# Side-chain swaps in a minibinder against a Bacillota glycosyltransferase

A site that combines a β-strand, aliphatic side chains and scattered charges poses a mixed chemical problem: a binder must satisfy backbone hydrogen bonds and cover nonpolar surface without stranding polar groups. The site here belonged to a family 2 glycosyltransferase from Bacillota, possibly a single domain of it, and the binder was a 93-residue miniprotein. All structures and binding outcomes below were computed, and none was measured.

Target sequence: MEQKVSIVVPVYNVEKYLKRCVNSLIGQSYSNLEILLVDDGSKDSSLSICKEYELKDSRIRVFHKENEVLA

Starting binder: QSLSDVKSKFAVIRVFVEDEKMFRHRLRMVRRILREMKAAKKVIVAVSDEKYEKRMRKALRGVKKATFVYAPADEELEGKIMKEGRKLALKGQ

Modelled complex:
């Protein structure tokens, strides 16, 4: 049985990279995958992009300061 | 809602870095993530730049659960990460 793999993506002001990164992770052939987008207080569109992905794909979880992410 | 609640024994940290300012920030984030993911027994740190991968590997040499790989931004993540992940998952049984 396959083990769960958690892919953690540190996010800070990376609005220009973020979609390409997350799309490549969603495209992985390994099925037992979770994608953890950890926003460190971005000031650009990064967090809103993260939240859009979380709504679209149940494997994606967003961690943000208001959600008790990195202290 | 915290990384300490993540129960996966195997994790990957996907790091994008293009310059020194990003590297300094990413190193701090990676260090914190490694501390907070307490359930993770093995972690692959996949860095988008070969030079910064080597620097991060050196800076975090003491973190025994971390393995570092260079995985360029235009290369599919699955080839390198899944190969290392399968090796670690089999050994971690």

Each design was made from the current lead, the best binder up to that point, and compared with it. Swaps always refer to the binder.

## The paired strand and N-terminal loop

The first design carried A11F in the binder's first strand, where alanine had rested against target S6. It was predicted to bind worse, and the starting binder remained the current lead. Phenylalanine reached target V8 as well as S6, but the ring may have been too bulky beside the paired backbones.

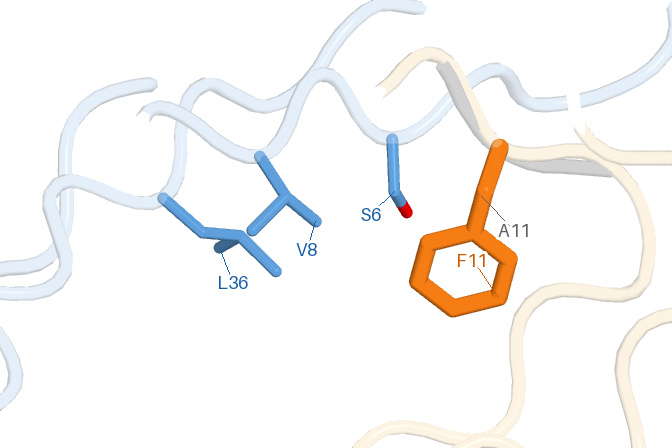
A11F near target S6, V8 and L36, with the old side chain gray, the new one orange and target residues blue. Only one of the repeated predictions is pictured each time, with dashes for its possible hydrogen bonds; the text counts only contacts that most of the models share.

The next design combined F10Y, E18D and R26M. Binder F10 had touched target V5 and paired with the S6 backbone, loop residue E18 had hydrogen-bonded to target Y17, and R26 in helix 1 had grazed target P10, Y12 and V14. The calculation favored this design, which became the current lead. Y10 kept the backbone bond and met target Q3, D18 added a salt bridge to target K16, and M26 packed against target P10 and Y12. Charge pairing and nonpolar packing could both have helped, though no swap was isolated.

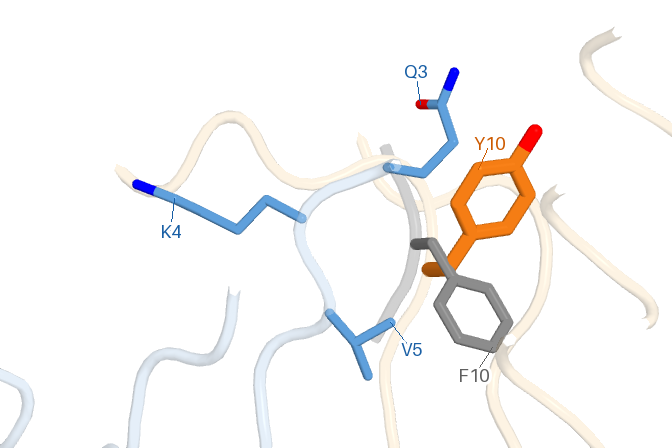
F10Y beside target Q3, K4 and V5.

L3F, V6W and F16M then altered loop residues that had contacted target V38 and F63, L36, and Y17 and C21, respectively. Together they were predicted to destabilize the complex. W6 and M16 spread over more of the target, but binder S8 lost its hydrogen bond to target E34, and Y10 its backbone bond to target S6. The larger rings may have disturbed the strand pairing.

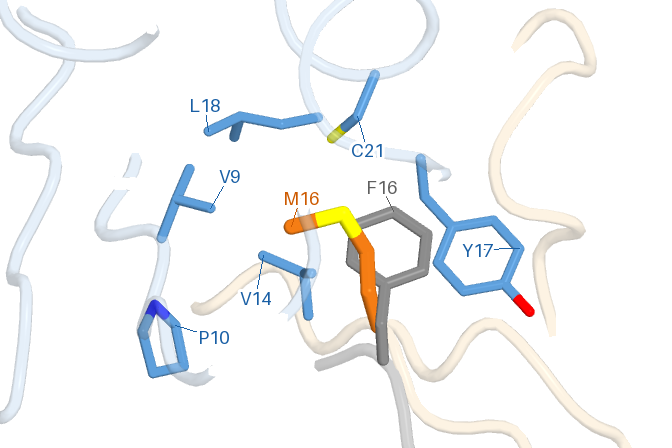
F16M among target V9, P10, V14, Y17, L18 and C21.

S2V, V6L and S8Y followed in the N-terminal loop. Binder S2 had brushed target F63, V6 had lain on target L36, and S8 had hydrogen-bonded to target S6 and E34. The combination was expected to reduce affinity. V2 packed on F63 and L6 on L36, while Y8 leaned on target K4 and E34 without serine's hydrogen bonds, a plausible source of the loss.

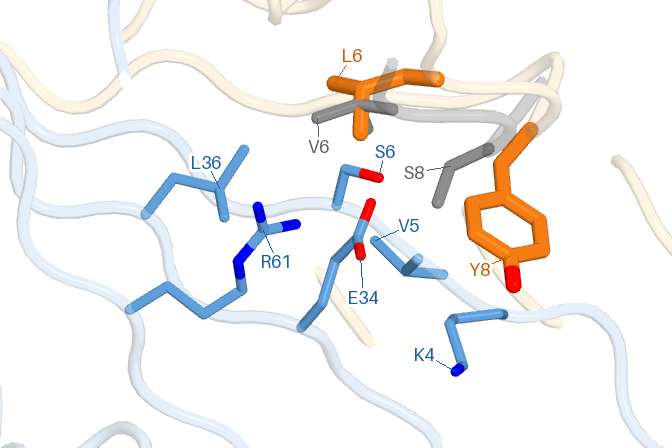
S8Y and V6L near target K4, S6, E34 and L36.

## Helix 1 and the strand's flanks

H25R replaced a helix 1 histidine that had packed on target Y12 and hydrogen-bonded to target D40. Predicted binding was essentially unchanged, so the current lead stayed. Arginine kept the Y12 contact and formed a salt bridge with D40, whose benefit may have been offset by the cost of shedding water.

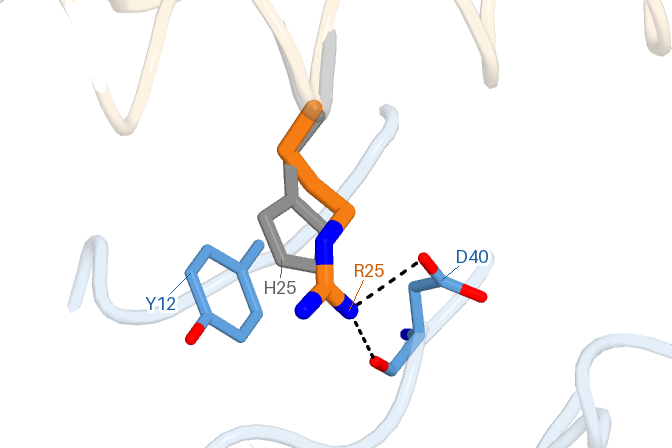
H25R with target Y12 and D40.

One turn along, M29L changed a residue lying across target P10, V38 and D40. This swap was predicted to be tolerated, without a gain. Leucine gave up V38 but still covered P10 and D40, which apparently sufficed.

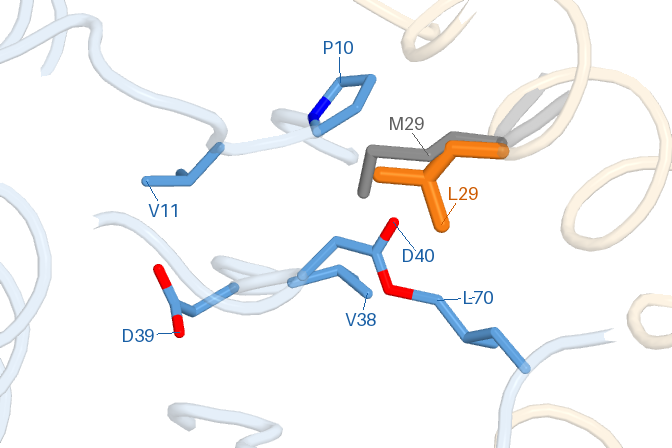
M29L near target P10, V38 and D40.

Another design joined R14F, E76T and A89T. Binder R14 had paired through its backbone with target V8, while E76 and A89 had only skimmed target S24 and Q3. The calculation disfavored it. F14 retained the pairing and reached target I7 and L25, but binder D18 and A73 stopped packing on target Y17. That loss may have outweighed the new contacts.

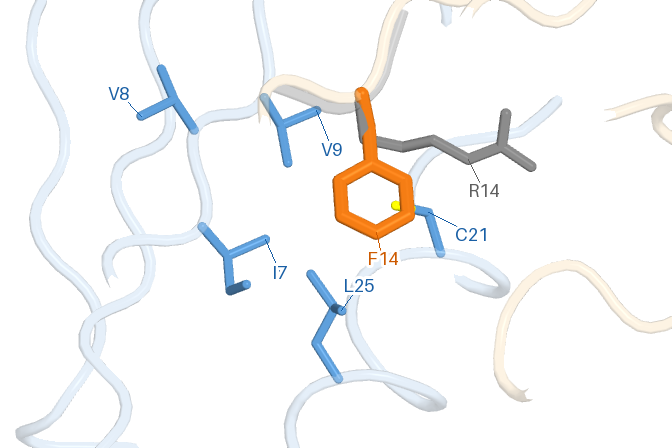
R14F near target I7, V8, C21 and L25.

V6L was next tested alone, at the valine touching target L36. It was predicted to bind about as well as the current lead. Leucine preserved that contact, which pointed to S8Y or S2V as the liability in the earlier combination.

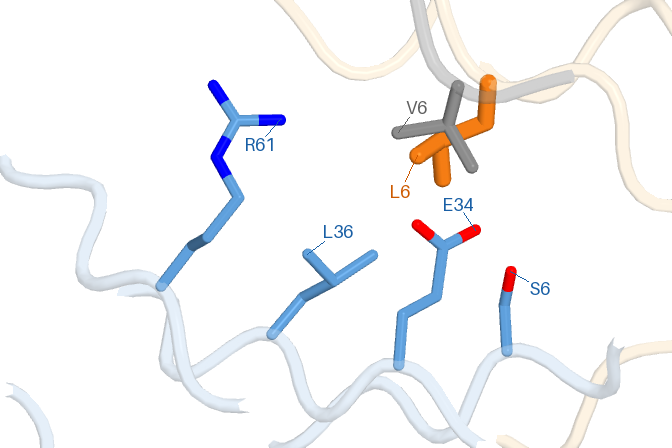
V6L beside target S6, E34, L36 and R61.

V6I, H25K and E78Q changed the residues facing target L36, Y12 and D40, and Q28, respectively. No clear change in affinity was expected. I6 also touched target E34, K25 formed a salt bridge with D40, and Q78 stayed on Q28. As with arginine, a positive charge at binder position 25 brought no evident advantage.

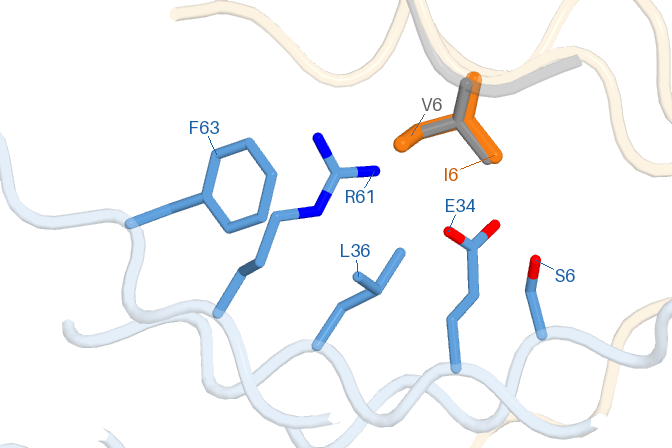
V6I near target E34, L36 and F63.

## Helix 3 and the central strand

I81A, M82S and A89R all fell in helix 3, where I81 had packed on target I7 and Q28, M82 on target Y30, and A89 had scarcely reached target Q3. The set was predicted to be tolerated but no better. None of the new side chains held a steady contact, although binder L77 met target L25. The helix may have compensated by resettling.

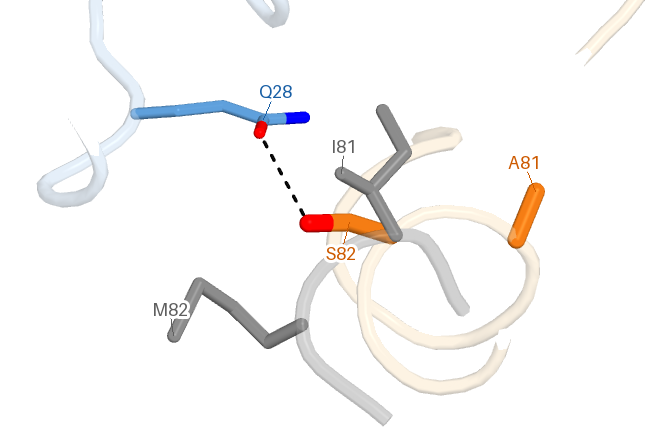
I81A and M82S near target Q28, with the old binder laid onto the new pose.

A11S revisited the strand alanine next to target S6. The calculation neither favored nor disfavored it. Serine kept the contact, consistent with a position that had room for a small side chain but not for phenylalanine.

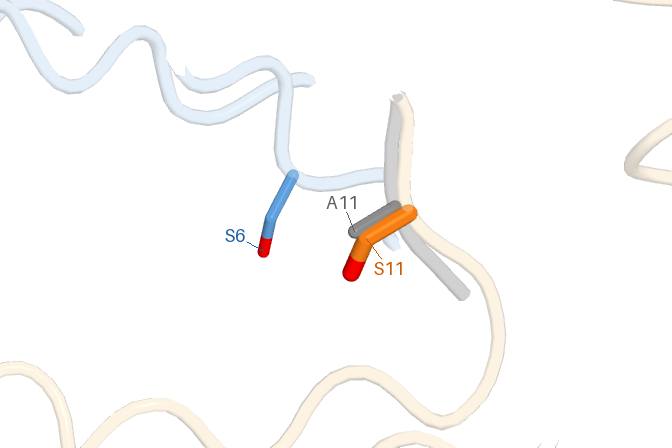
A11S against target S6.

Y10R, E76D and E78I were then combined. Binder Y10 had touched target Q3 and paired with S6, E76 had been marginally near target S24, and E78 had packed on target Q28. This design was predicted to bind worse. R10 hydrogen-bonded to Q3, D76 to target S29, and I78 reached target I7 and Y30. However, binder S8 lost its bond to target E34, and A11 and V12 lost packing on the target strand, so peripheral gains may have come at the center's expense.

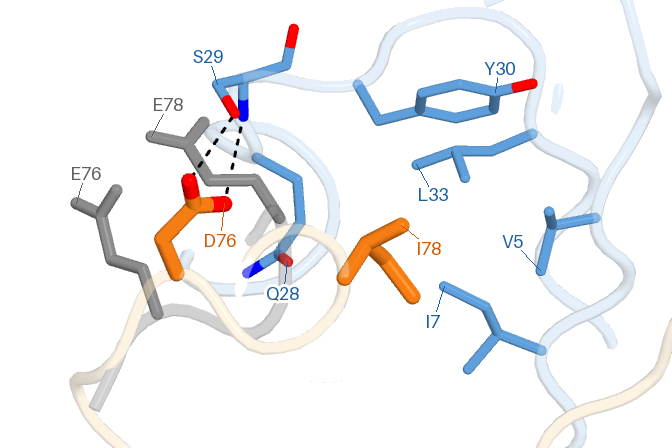
E78I and E76D near target I7, Q28, S29 and Y30, with the old binder laid onto the new pose.

In the design with V15K, F16Y and I81V, the original residues had grazed target P10, packed on target Y17 and C21, and packed on target I7 and Q28, respectively. It was predicted to be severely damaging. K15 and Y16 kept similar contacts, V81 had no steady one, and binder A73 left target Y17. The contacts did not explain so large a drop. Since a design containing I81A had been tolerated, the added charge or hydroxyl was the likelier cause.

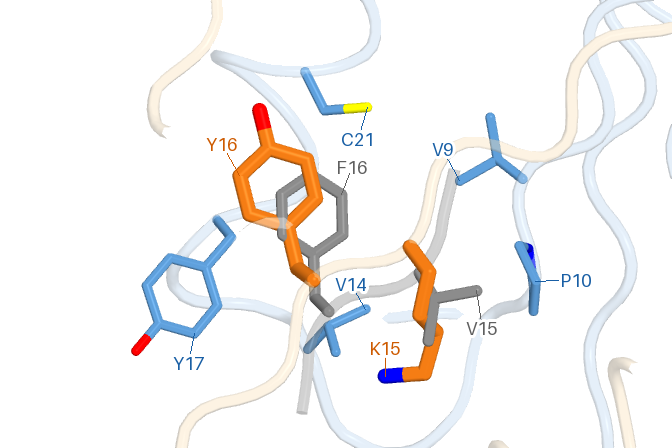
F16Y and V15K near target P10, V14, Y17 and C21.

## The target's loops and strand ends

M22L replaced a helix 1 methionine in faint contact with target Y12, N13 and V14. Expected affinity stayed about the same. Leucine packed on Y12 while binder D18 stopped packing on target Y17, perhaps an even trade.

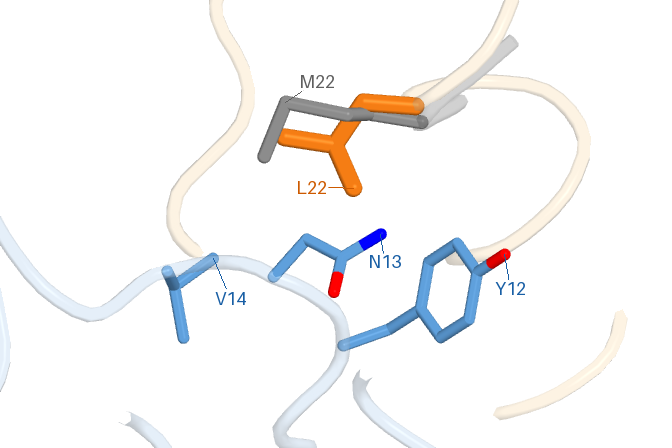
M22L beside target Y12, N13 and V14.

Y10R was also made by itself, removing the ring that had touched target Q3. It was predicted to be neutral. Arginine maintained the backbone bond to target S6, suggesting that the main chain mattered most here and that the earlier design with Y10R had suffered from E76D, E78I or the combination.

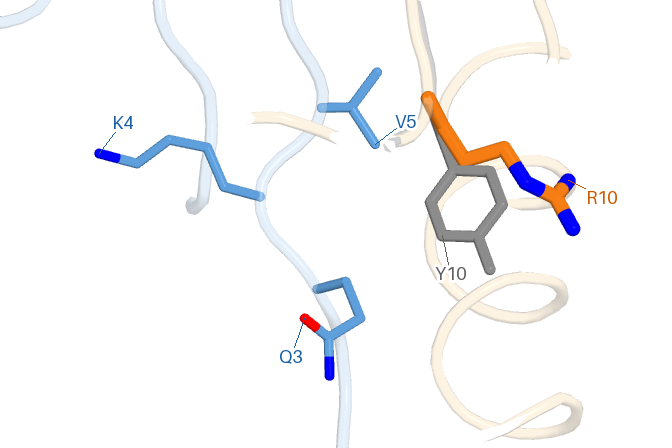
Y10R near target Q3, K4 and V5.

S8Y returned alongside M29K and R32K. Binder S8 had hydrogen-bonded to target S6 and E34, M29 had covered target P10, V38 and D40, and R32 had lightly touched V38 and D40. The calculation strongly disfavored this design. Y8 again lacked the hydrogen bonds, K29 exchanged its P10 and V38 packing for a salt bridge with D40, and K32 merely brushed target E68. The charge pair probably could not repay those losses, although the swaps were not separated.

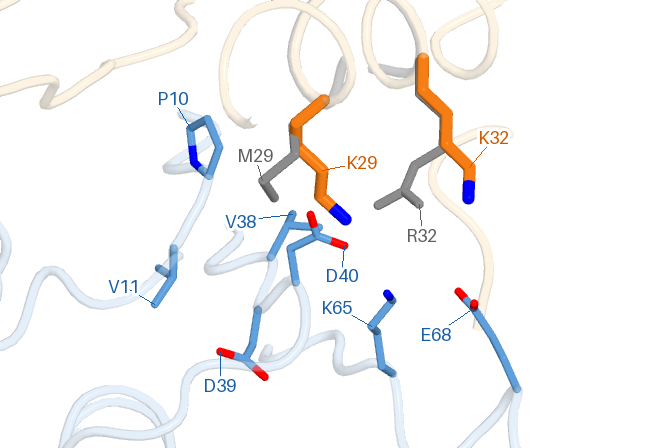
M29K and R32K near target P10, V38, D40 and E68.

R86I changed a helix 3 arginine that had made no lasting contact with the target. It was predicted to stabilize the complex and became the current lead. Isoleucine packed among target I7, Q28, Y30 and L33. Elsewhere, binder E75 gained a salt bridge to target R20 and K21 met target Y12, while M82 left Y30 and M29 left V38. A nonpolar side chain likely let the helix settle onto a largely hydrophobic patch ill suited to arginine.

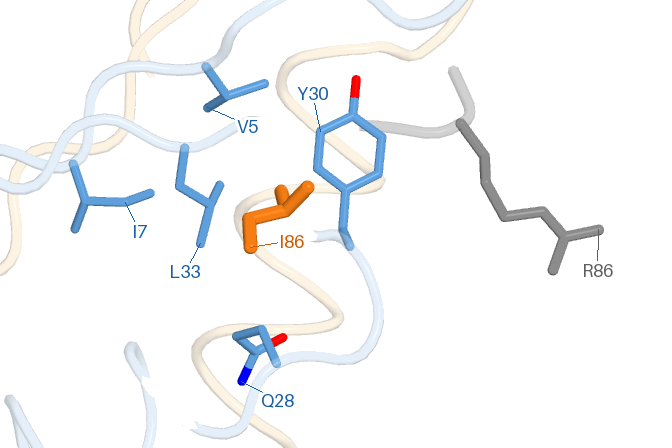
R86I among target V5, I7, Q28, Y30 and L33, with the old binder laid onto the new pose.

## What the target wanted from a binder

The best design overall carried F10Y, E18D, R26M and R86I. It was predicted to bind far better than the starting binder, with a confidently modelled interface.

Final binder: QSLSDVKSKYAVIRVFVDDEKMFRHMLRMVRRILREMKAAKKVIVAVSDEKYEKRMRKALRGVKKATFVYAPADEELEGKIMKEGIKLALKGQ

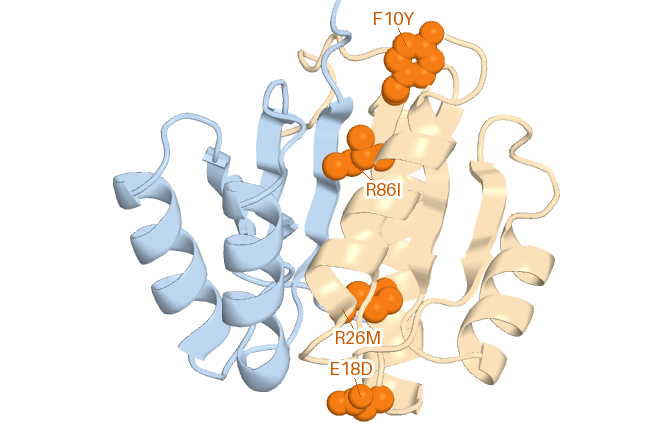
The final complex, with the target pale blue, the binder pale orange and side chains that differ from the start as orange spheres.

The predictions favored a strand whose positions 10, 12 and 14 paired with the backbone of target S6 and V8, with a small residue at 11 and a serine at 8 bonding to target E34. Around it they favored nonpolar side chains: an aliphatic residue at 6 on target L36, methionine at 26 and methionine or leucine at 29 over target P10, phenylalanine at 16 on target Y17 and C21, and isoleucine at 86 against target I7, Y30 and L33. Acidic residues at 18 and 75 met target K16 and R20, although their separate contributions were unknown.

The calculation disfavored a bulky ring at 11 and, in combinations only, tyrosine at 8, lysine at 29 and the V15K and F16Y pair. New salt bridges to target D40 brought no predicted gain, and neither did extra contacts that came at the cost of those along the strand.